# Side-chain preferences of a minibinder against a glutamate transport ATP-binding protein

The target is a bacterial glutamate transport ATP-binding protein. Its binding site spans helices, strands and loops, with exposed hydrophobic side chains lying among polar and charged ones. The binder is an 83-residue helical miniprotein that meets this surface mainly through its third helix. All structures and binding outcomes described here are computed, and none comes from an experiment.

Target sequence: MPLITINQVQKYYGDNHVLKGVDLDIDMGQVISIIGRSGSGKSTLLRCINGLEGYQDGSIKLGGMTITDRDSQAREISRSVGMVFQSFNLFPHMTALENVMLAPRRVLKKSAAECRELAQRMLEKVGLGDRLDYYPSSLSGGQQQRVAIARALAMSPKVLLCDEITSALDPELVGEVLKVLEQLAAEGDDAHTGYP

Starting binder sequence: AEERLKGLYASYIRKVEQDPSLSARVKRVAARRLRRIFRRIYREIKASDDEDDKLALVFLFRERASQVLYFAQSDPESFGQLQ

This is the structural model for those sequences.
Amino acid sequence: MPLITINQVQKYYGDNHVLKGVDLDIDMGQVISIIGRSGSGKSTLLRCINGLEGYQDGSIKLGGMTITDRDSQAREISRSVGMVFQSFNLFPHMTALENVMLAPRRVLKKSAAECRELAQRMLEKVGLGDRLDYYPSSLSGGQQQRVAIARALAMSPKVLLCDEITSALDPELVGEVLKVLEQLAAEGDDAHTGYP
Amino acid sequence: AEERLKGLYASYIRKVEQDPSLSARVKRVAARRLRRIFRRIYREIKASDDEDDKLALVFLFRERASQVLYFAQSDPESFGQLQ
């Protein structure tokens, strides 16, 4: 039962045919990591899935919704597809806990108590249970990355797209992130995934 | 919420324009994408009468704008080819 269905996707940059009839099914709880570099079809495919780029033929579907590069779909894509980048973009005036709570509170409209519990659990899963009240300036780069991962996971994404993030992580942390995402996918069969 | 959105937009435009690692072509593409995202979200904020929804829209802008800047920085060759 794939969450994302990619069927015969064609992508061109002018005369350059980068995606040549790509077929791929992505199941709930999968992490798609880009290992290639600039100009690779892997990065291009992830941008098409996230709706940041259009494609010329074929289809990409998230559930029943055909993904395009139209910004009208941005809210739904953002709820289902988590993006984790090397650049963390944490709010420097907010603690780790507050950074993780913000989107569930404002976008999913969960209560403050629910958001605090969720954020604490996500931060514990990435090994930061003892740094909930730390501001980003008091965290190492690796710890800031773990906050960004916890922040993405707190939105209960069905799929996590990583652009080179796994090359910066040690294998143990990658394993923990995968376990969390697999657990969220199992729990996502419940009605609390931000699904309208 | 409109003032926060305008401030964020200006901030991201400055980040793009002041980034020495970006070519002029990549800067133009990034600015165009940021403008498109801004216009869409600004329209949605103006159409909303729910202050929490407006704040959620400001958060969405920051997320999408951060993604644009990241792709511009991490894959400039492909990014510079966008329409």

Each round edits the baseline, meaning the best design so far, and is compared with it. The starting binder is the first baseline.

## Helix 1 and the middle of helix 3

Round 1 makes R4E in binder helix 1, and the variant scores level with the baseline. Neither arginine nor glutamate holds a lasting contact with the target, which probably explains why reversing the charge matters so little here. The edit is not kept.

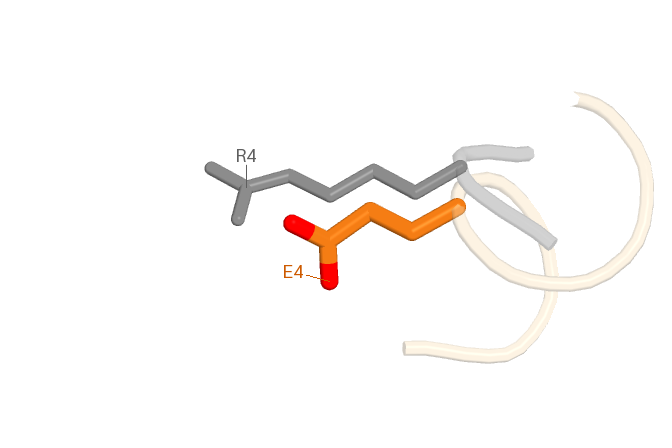
R4E is shown with the old side chain in gray and the new one in orange; target residues, blue in the close-ups, are too distant to be drawn here. Dashes in these pictures mark polar contacts in a single prediction; the text counts only contacts that most of the models share.

In round 2, S66K in helix 3 is predicted to destabilize the complex. Binder Ser66 hydrogen-bonds to target Asn89, whereas the lysine variant cannot be placed reliably. A long, charged side chain may fit poorly where a small hydroxyl sits, but the uncertain structure leaves this conjectural. Serine stays.

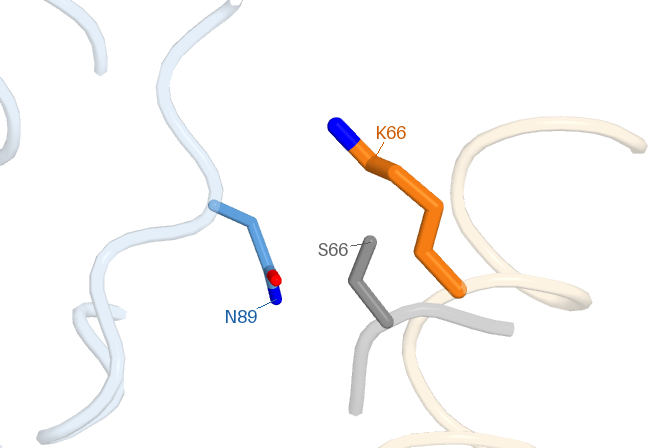
S66K is shown beside target Asn89.

## The C-terminal segment and helix 3

Round 3 introduces L82M in the binder's C-terminal loop and scores far above the baseline. Leucine rests against target Tyr13 and Glu53, while methionine lies against Arg47 and Glu53. Nearby, binder Asp75 gains a hydrogen bond to target Ser43, and binder Ser78 leaves target Tyr13 to hydrogen-bond with Thr44 and Arg47. The flexible, unbranched methionine plausibly lets the whole segment settle against this target helix. L82M enters the baseline.

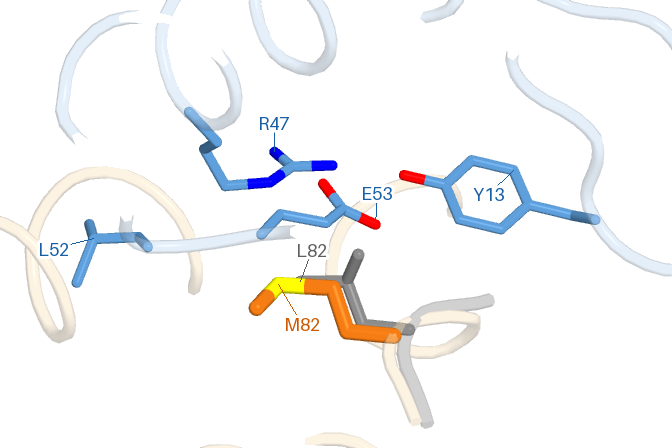
L82M is shown with target Tyr13, Arg47, Leu52 and Glu53.

Round 4 applies the same exchange in helix 3, L60M, and scores below the baseline. Both side chains contact target Ala74 and Arg75, but the hydrogen bond from binder Glu63 to target Ser78 disappears. The branched shape of leucine may hold this stretch in better register, and Leu60 is retained.

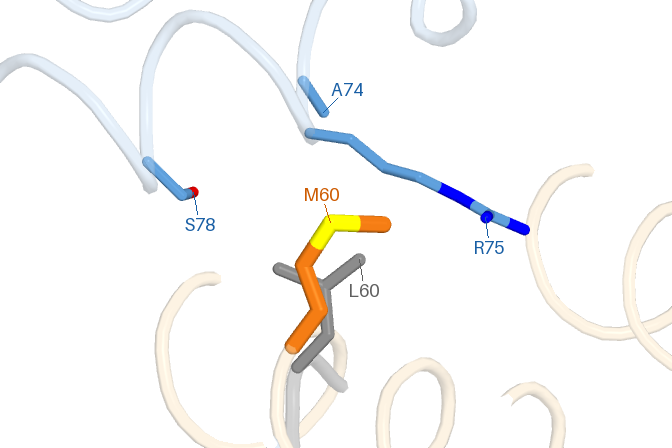
L60M is shown with target Ala74, Arg75 and Ser78.

Round 5 pairs R25K in helix 2 with S78T in helix 4, leaving predicted stability about the same. Binder position 25 has no persistent target contact with either side chain. Binder Thr78 keeps the hydrogen bond to target Arg47 and trades the one to Thr44 for packing against Tyr13. Elsewhere, binder Ser66 gains a hydrogen bond to target Asn89, and binder Asp75 loses contact with target Ser38. These small changes appear to cancel, and neither edit is kept.

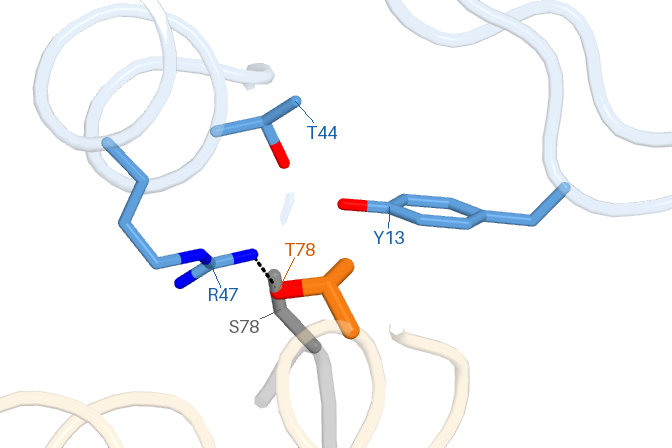
S78T is shown with target Tyr13, Thr44 and Arg47.

Round 6 combines A56R, L57Y and S66Y in helix 3 with S78W in helix 4, a set predicted to destabilize the complex greatly. The binder adopts a different pose. Its Ala56 and Leu57 lie against target Val107 and Arg75, respectively, but their replacements find no steady partner. Binder position 66 moves from a marginal contact with target Asn89 to Leu52 and Phe85, and position 78 gives up hydrogen bonds to target Thr44 and Arg47 to lie against Phe91, Pro92 and His93. The added bulk probably cannot fit the original arrangement, although no single edit can be blamed. All four are dropped.

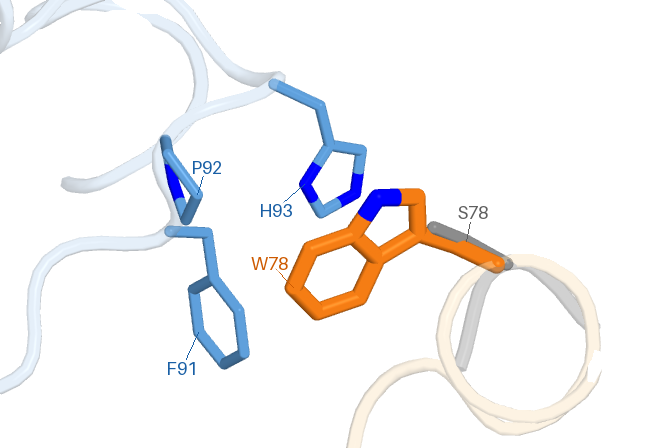
S78W is shown with target Phe91, Pro92 and His93, with the old binder superimposed on the new pose.

In round 7, R32K in helix 2 accompanies S78T, and the variant scores on a par with the baseline. Neither residue at binder position 32 engages the target consistently. Binder Thr78 again touches target Tyr13 and hydrogen-bonds to Arg47 but not Thr44, and binder Asp75 again loses target Ser38. Either small hydroxyl side chain thus seems acceptable at position 78. The baseline is unchanged.

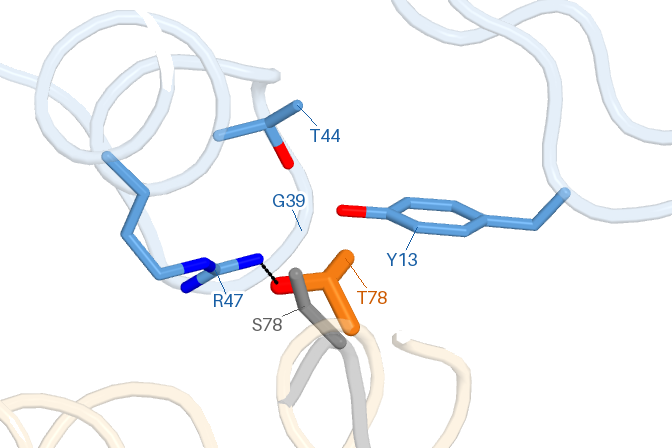
S78T is shown with target Tyr13, Gly39, Thr44 and Arg47.

## The central helix and its neighbors

Round 8 makes R64Y and Y70T in helix 3, and the pair scores far below the baseline. Binder Tyr64 preserves the arginine's hydrogen bond to the target Asn50 backbone and its contact with Leu52, but not the contact with Ala74. Binder Tyr70 lies against target Phe85 and Ser87 and hydrogen-bonds to Asp163, whereas the shorter threonine reaches only Ser87.

The pose also shifts. Binder Arg40 and Arg62 gain hydrogen bonds to the target backbone, but binder Arg36 loses its bonds to target Asp69 and Asp71, and Arg40 also leaves Asp71. Lost aromatic packing is a plausible cause, though the two edits are not separated. Neither is kept.

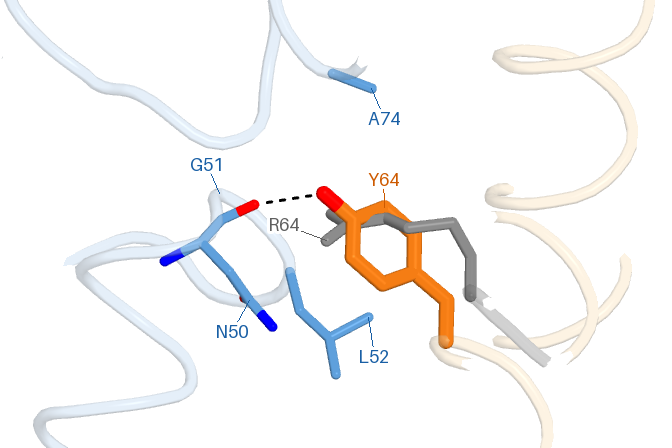
R64Y is shown with target Asn50, Gly51, Leu52 and Ala74.

R40K in helix 2, the edit of round 9, is predicted to destabilize the complex. Arginine covers target Asp71 and Ser72, while lysine touches only Asp71. Binder Arg62 also comes near the like charge of target Arg151. Since the edit preserves charge, the broad, flat end of arginine may be what suits this spot. The baseline stands.

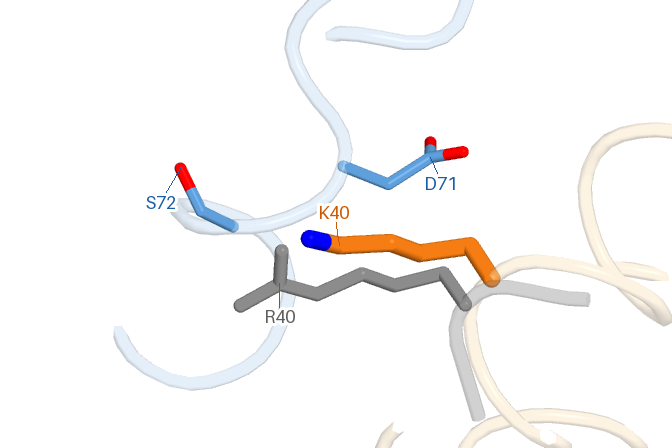
R40K is shown with target Asp71 and Ser72.

Round 10 places F79M in helix 4 and scores below the baseline. Both side chains only graze target Arg47. Binder Gln81 even gains a hydrogen bond to target Asn16, and binder Met82 a contact with target Tyr13, so the contacts do not explain the result. Phenylalanine stays.

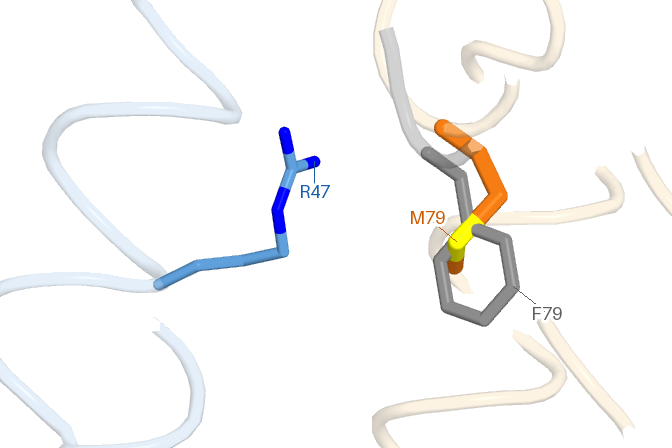
F79M is shown beside target Arg47.

## The two ends of the interface

Round 11 introduces D53W near the start of helix 3 and is predicted to destabilize the complex strongly. Binder Asp53 forms a salt bridge with target Arg75, which tryptophan can only lean against. Binder Leu55 gains contact with target Arg106, but binder Leu57, Phe59 and Arg64 lose target Arg75, Ala103 and Ala74, respectively. The compact charge pair likely helps seat the helix, and Asp53 is retained.

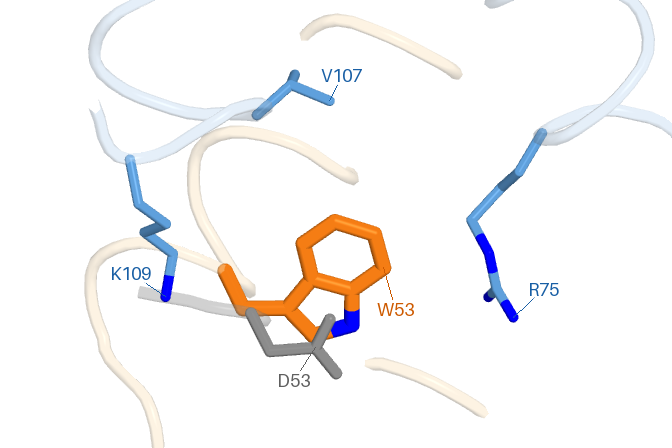
D53W is shown with target Arg75, Val107 and Lys109.

Round 12 combines R4E in helix 1 with F59E in helix 3 and is predicted to stabilize the complex. Binder Phe59 contacts target Leu102, Ala103 and Val107. Glutamate keeps Leu102 and Val107 and adds packing and a salt bridge with target Arg106. Binder Glu4 pairs with the same arginine and binder Leu55 packs against it, although binder Arg62 brings a like charge close.

Charge complementarity around Arg106 appears to outweigh that repulsion and the lost ring. R4E alone is neutral on the earlier baseline of round 1, but F59E is never tested alone, so the gain belongs to the pair. Both are carried forward.

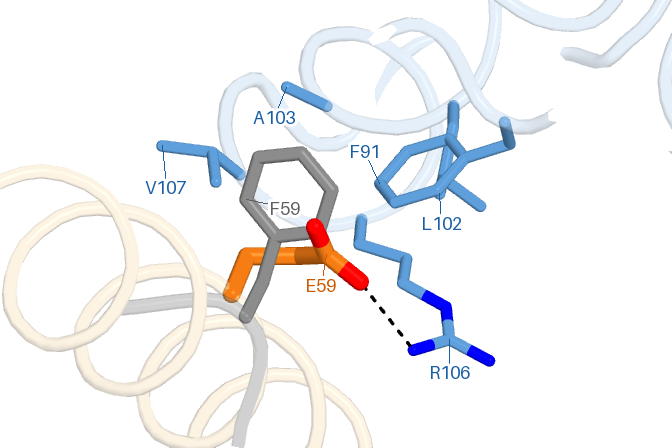
F59E is shown with target Phe91, Leu102, Ala103, Arg106 and Val107.

With E4L in helix 1 and M82V in the C-terminal loop, round 13 scores far below the baseline. Binder Leu4 cannot form the salt bridge to target Arg106, and the short Val82 touches target Glu53 but no longer Arg47. Binder Leu55 also loses target Arg106, binder Glu59 shifts from target Leu102 to Ala103, and binder Arg62 approaches target Arg151. Both ends of the interface lose contacts, so either edit may contribute. Both are discarded.

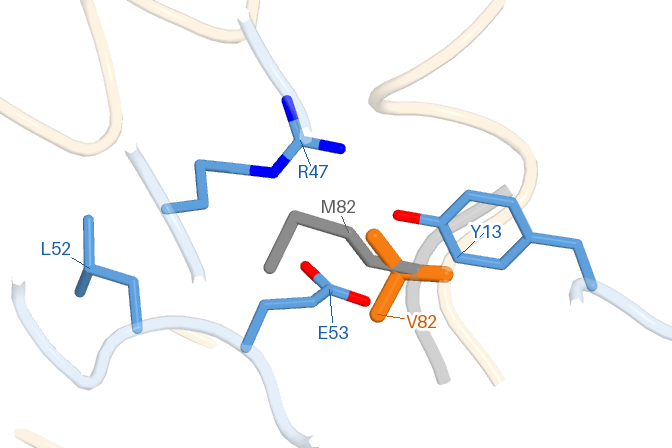
M82V is shown with target Tyr13, Arg47, Leu52 and Glu53.

## The surface around target Met83 and Phe85

Round 14 makes L8V in helix 1, R40F in helix 2, and V58I and Q67M in helix 3, which together are predicted to stabilize the complex. In the baseline, binder Gln67 contacts only target Phe85, whereas methionine reaches Asn50, Leu52, Met83 and Phe85, a largely hydrophobic patch suited to a flexible nonpolar chain. Binder Phe40 covers target Asp71 and Ser72 as arginine does, consistent with a preference for a flat group there.

Binder position 8 still has no steady contact, position 58 still only brushes target Arg106, and binder Asp75 loses a hydrogen bond to target Ser38. Q67M changes the contacts most visibly, but its share of the gain is not isolated. All four edits join the baseline.

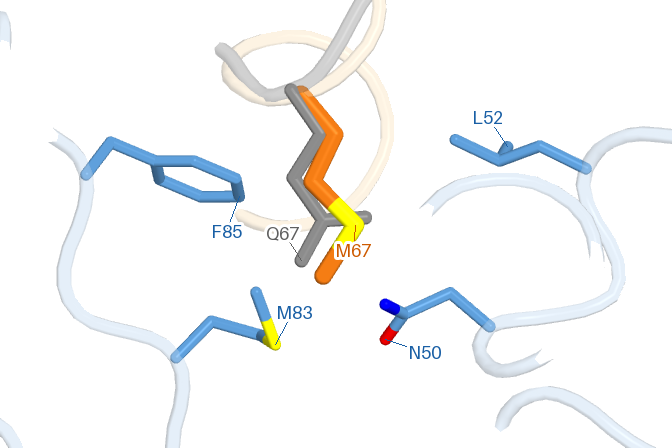
Q67M is shown with target Asn50, Leu52, Met83 and Phe85.

Round 15 makes E63Y in helix 3, with no appreciable change in predicted stability. Glutamate hydrogen-bonds to target Ser78, while tyrosine lies against target Ser78, Met83 and Tyr195 and hydrogen-bonds to the Met83 backbone. Binder Ser78 gains a hydrogen bond to target Thr44, but binder Arg64 and Met67 lose target Leu52 and Met83, respectively. The ring seems to gain contacts at its neighbors' expense, and the edit is not adopted.

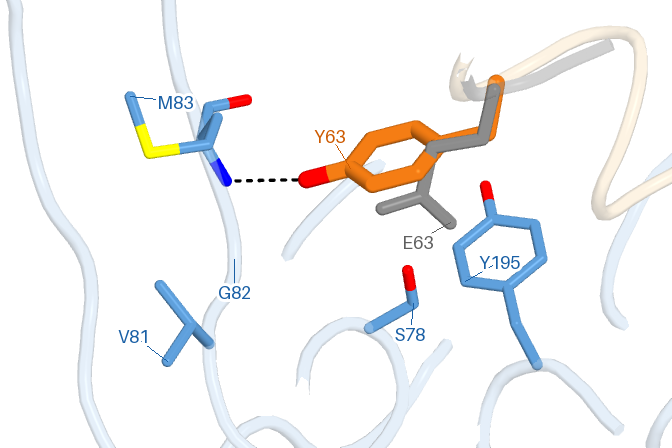
E63Y is shown with target Ser78, Val81, Gly82, Met83 and Tyr195.

## The interface as a whole

The best design is that of round 14. It carries R4E, L8V, R40F, V58I, F59E, Q67M and L82M, scores far above the starting binder, and has a confidently predicted interface.

Final binder sequence: AEEELKGVYASYIRKVEQDPSLSARVKRVAARRLRRIFRFIYREIKASDDEDDKLALIELFRERASMVLYFAQSDPESFGQMQ

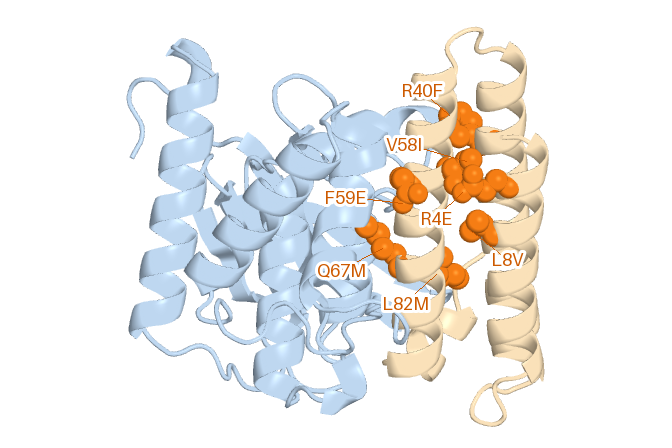
The final complex is shown with the target in pale blue, the binder in pale orange and the side chains that differ from the start as orange spheres.

The predictions favor a binder whose third helix combines nonpolar packing with acidic partners for the target's arginines. Binder Met67, Tyr70 and Phe71 surround target Phe85, Leu60 fits against target Ala74 and Arg75, and Arg64 bonds to the target Asn50 backbone. Binder Asp53 pairs with target Arg75, and binder Glu4 and Glu59 with target Arg106. At the binder's edges, the models prefer a broad, flat side chain at position 40, a small hydroxyl at 78, phenylalanine at 79, and a methionine at 82 that reaches target Arg47. Position 63 accepts glutamate or tyrosine.

The predictions disfavor tryptophan in place of the acid at binder position 53, lysine at 40 or 66, and methionine at 60 or 79. On the evidence of combined edits only, they also disfavor shortening positions 70 or 82 and adding bulk across 56, 57, 66 and 78.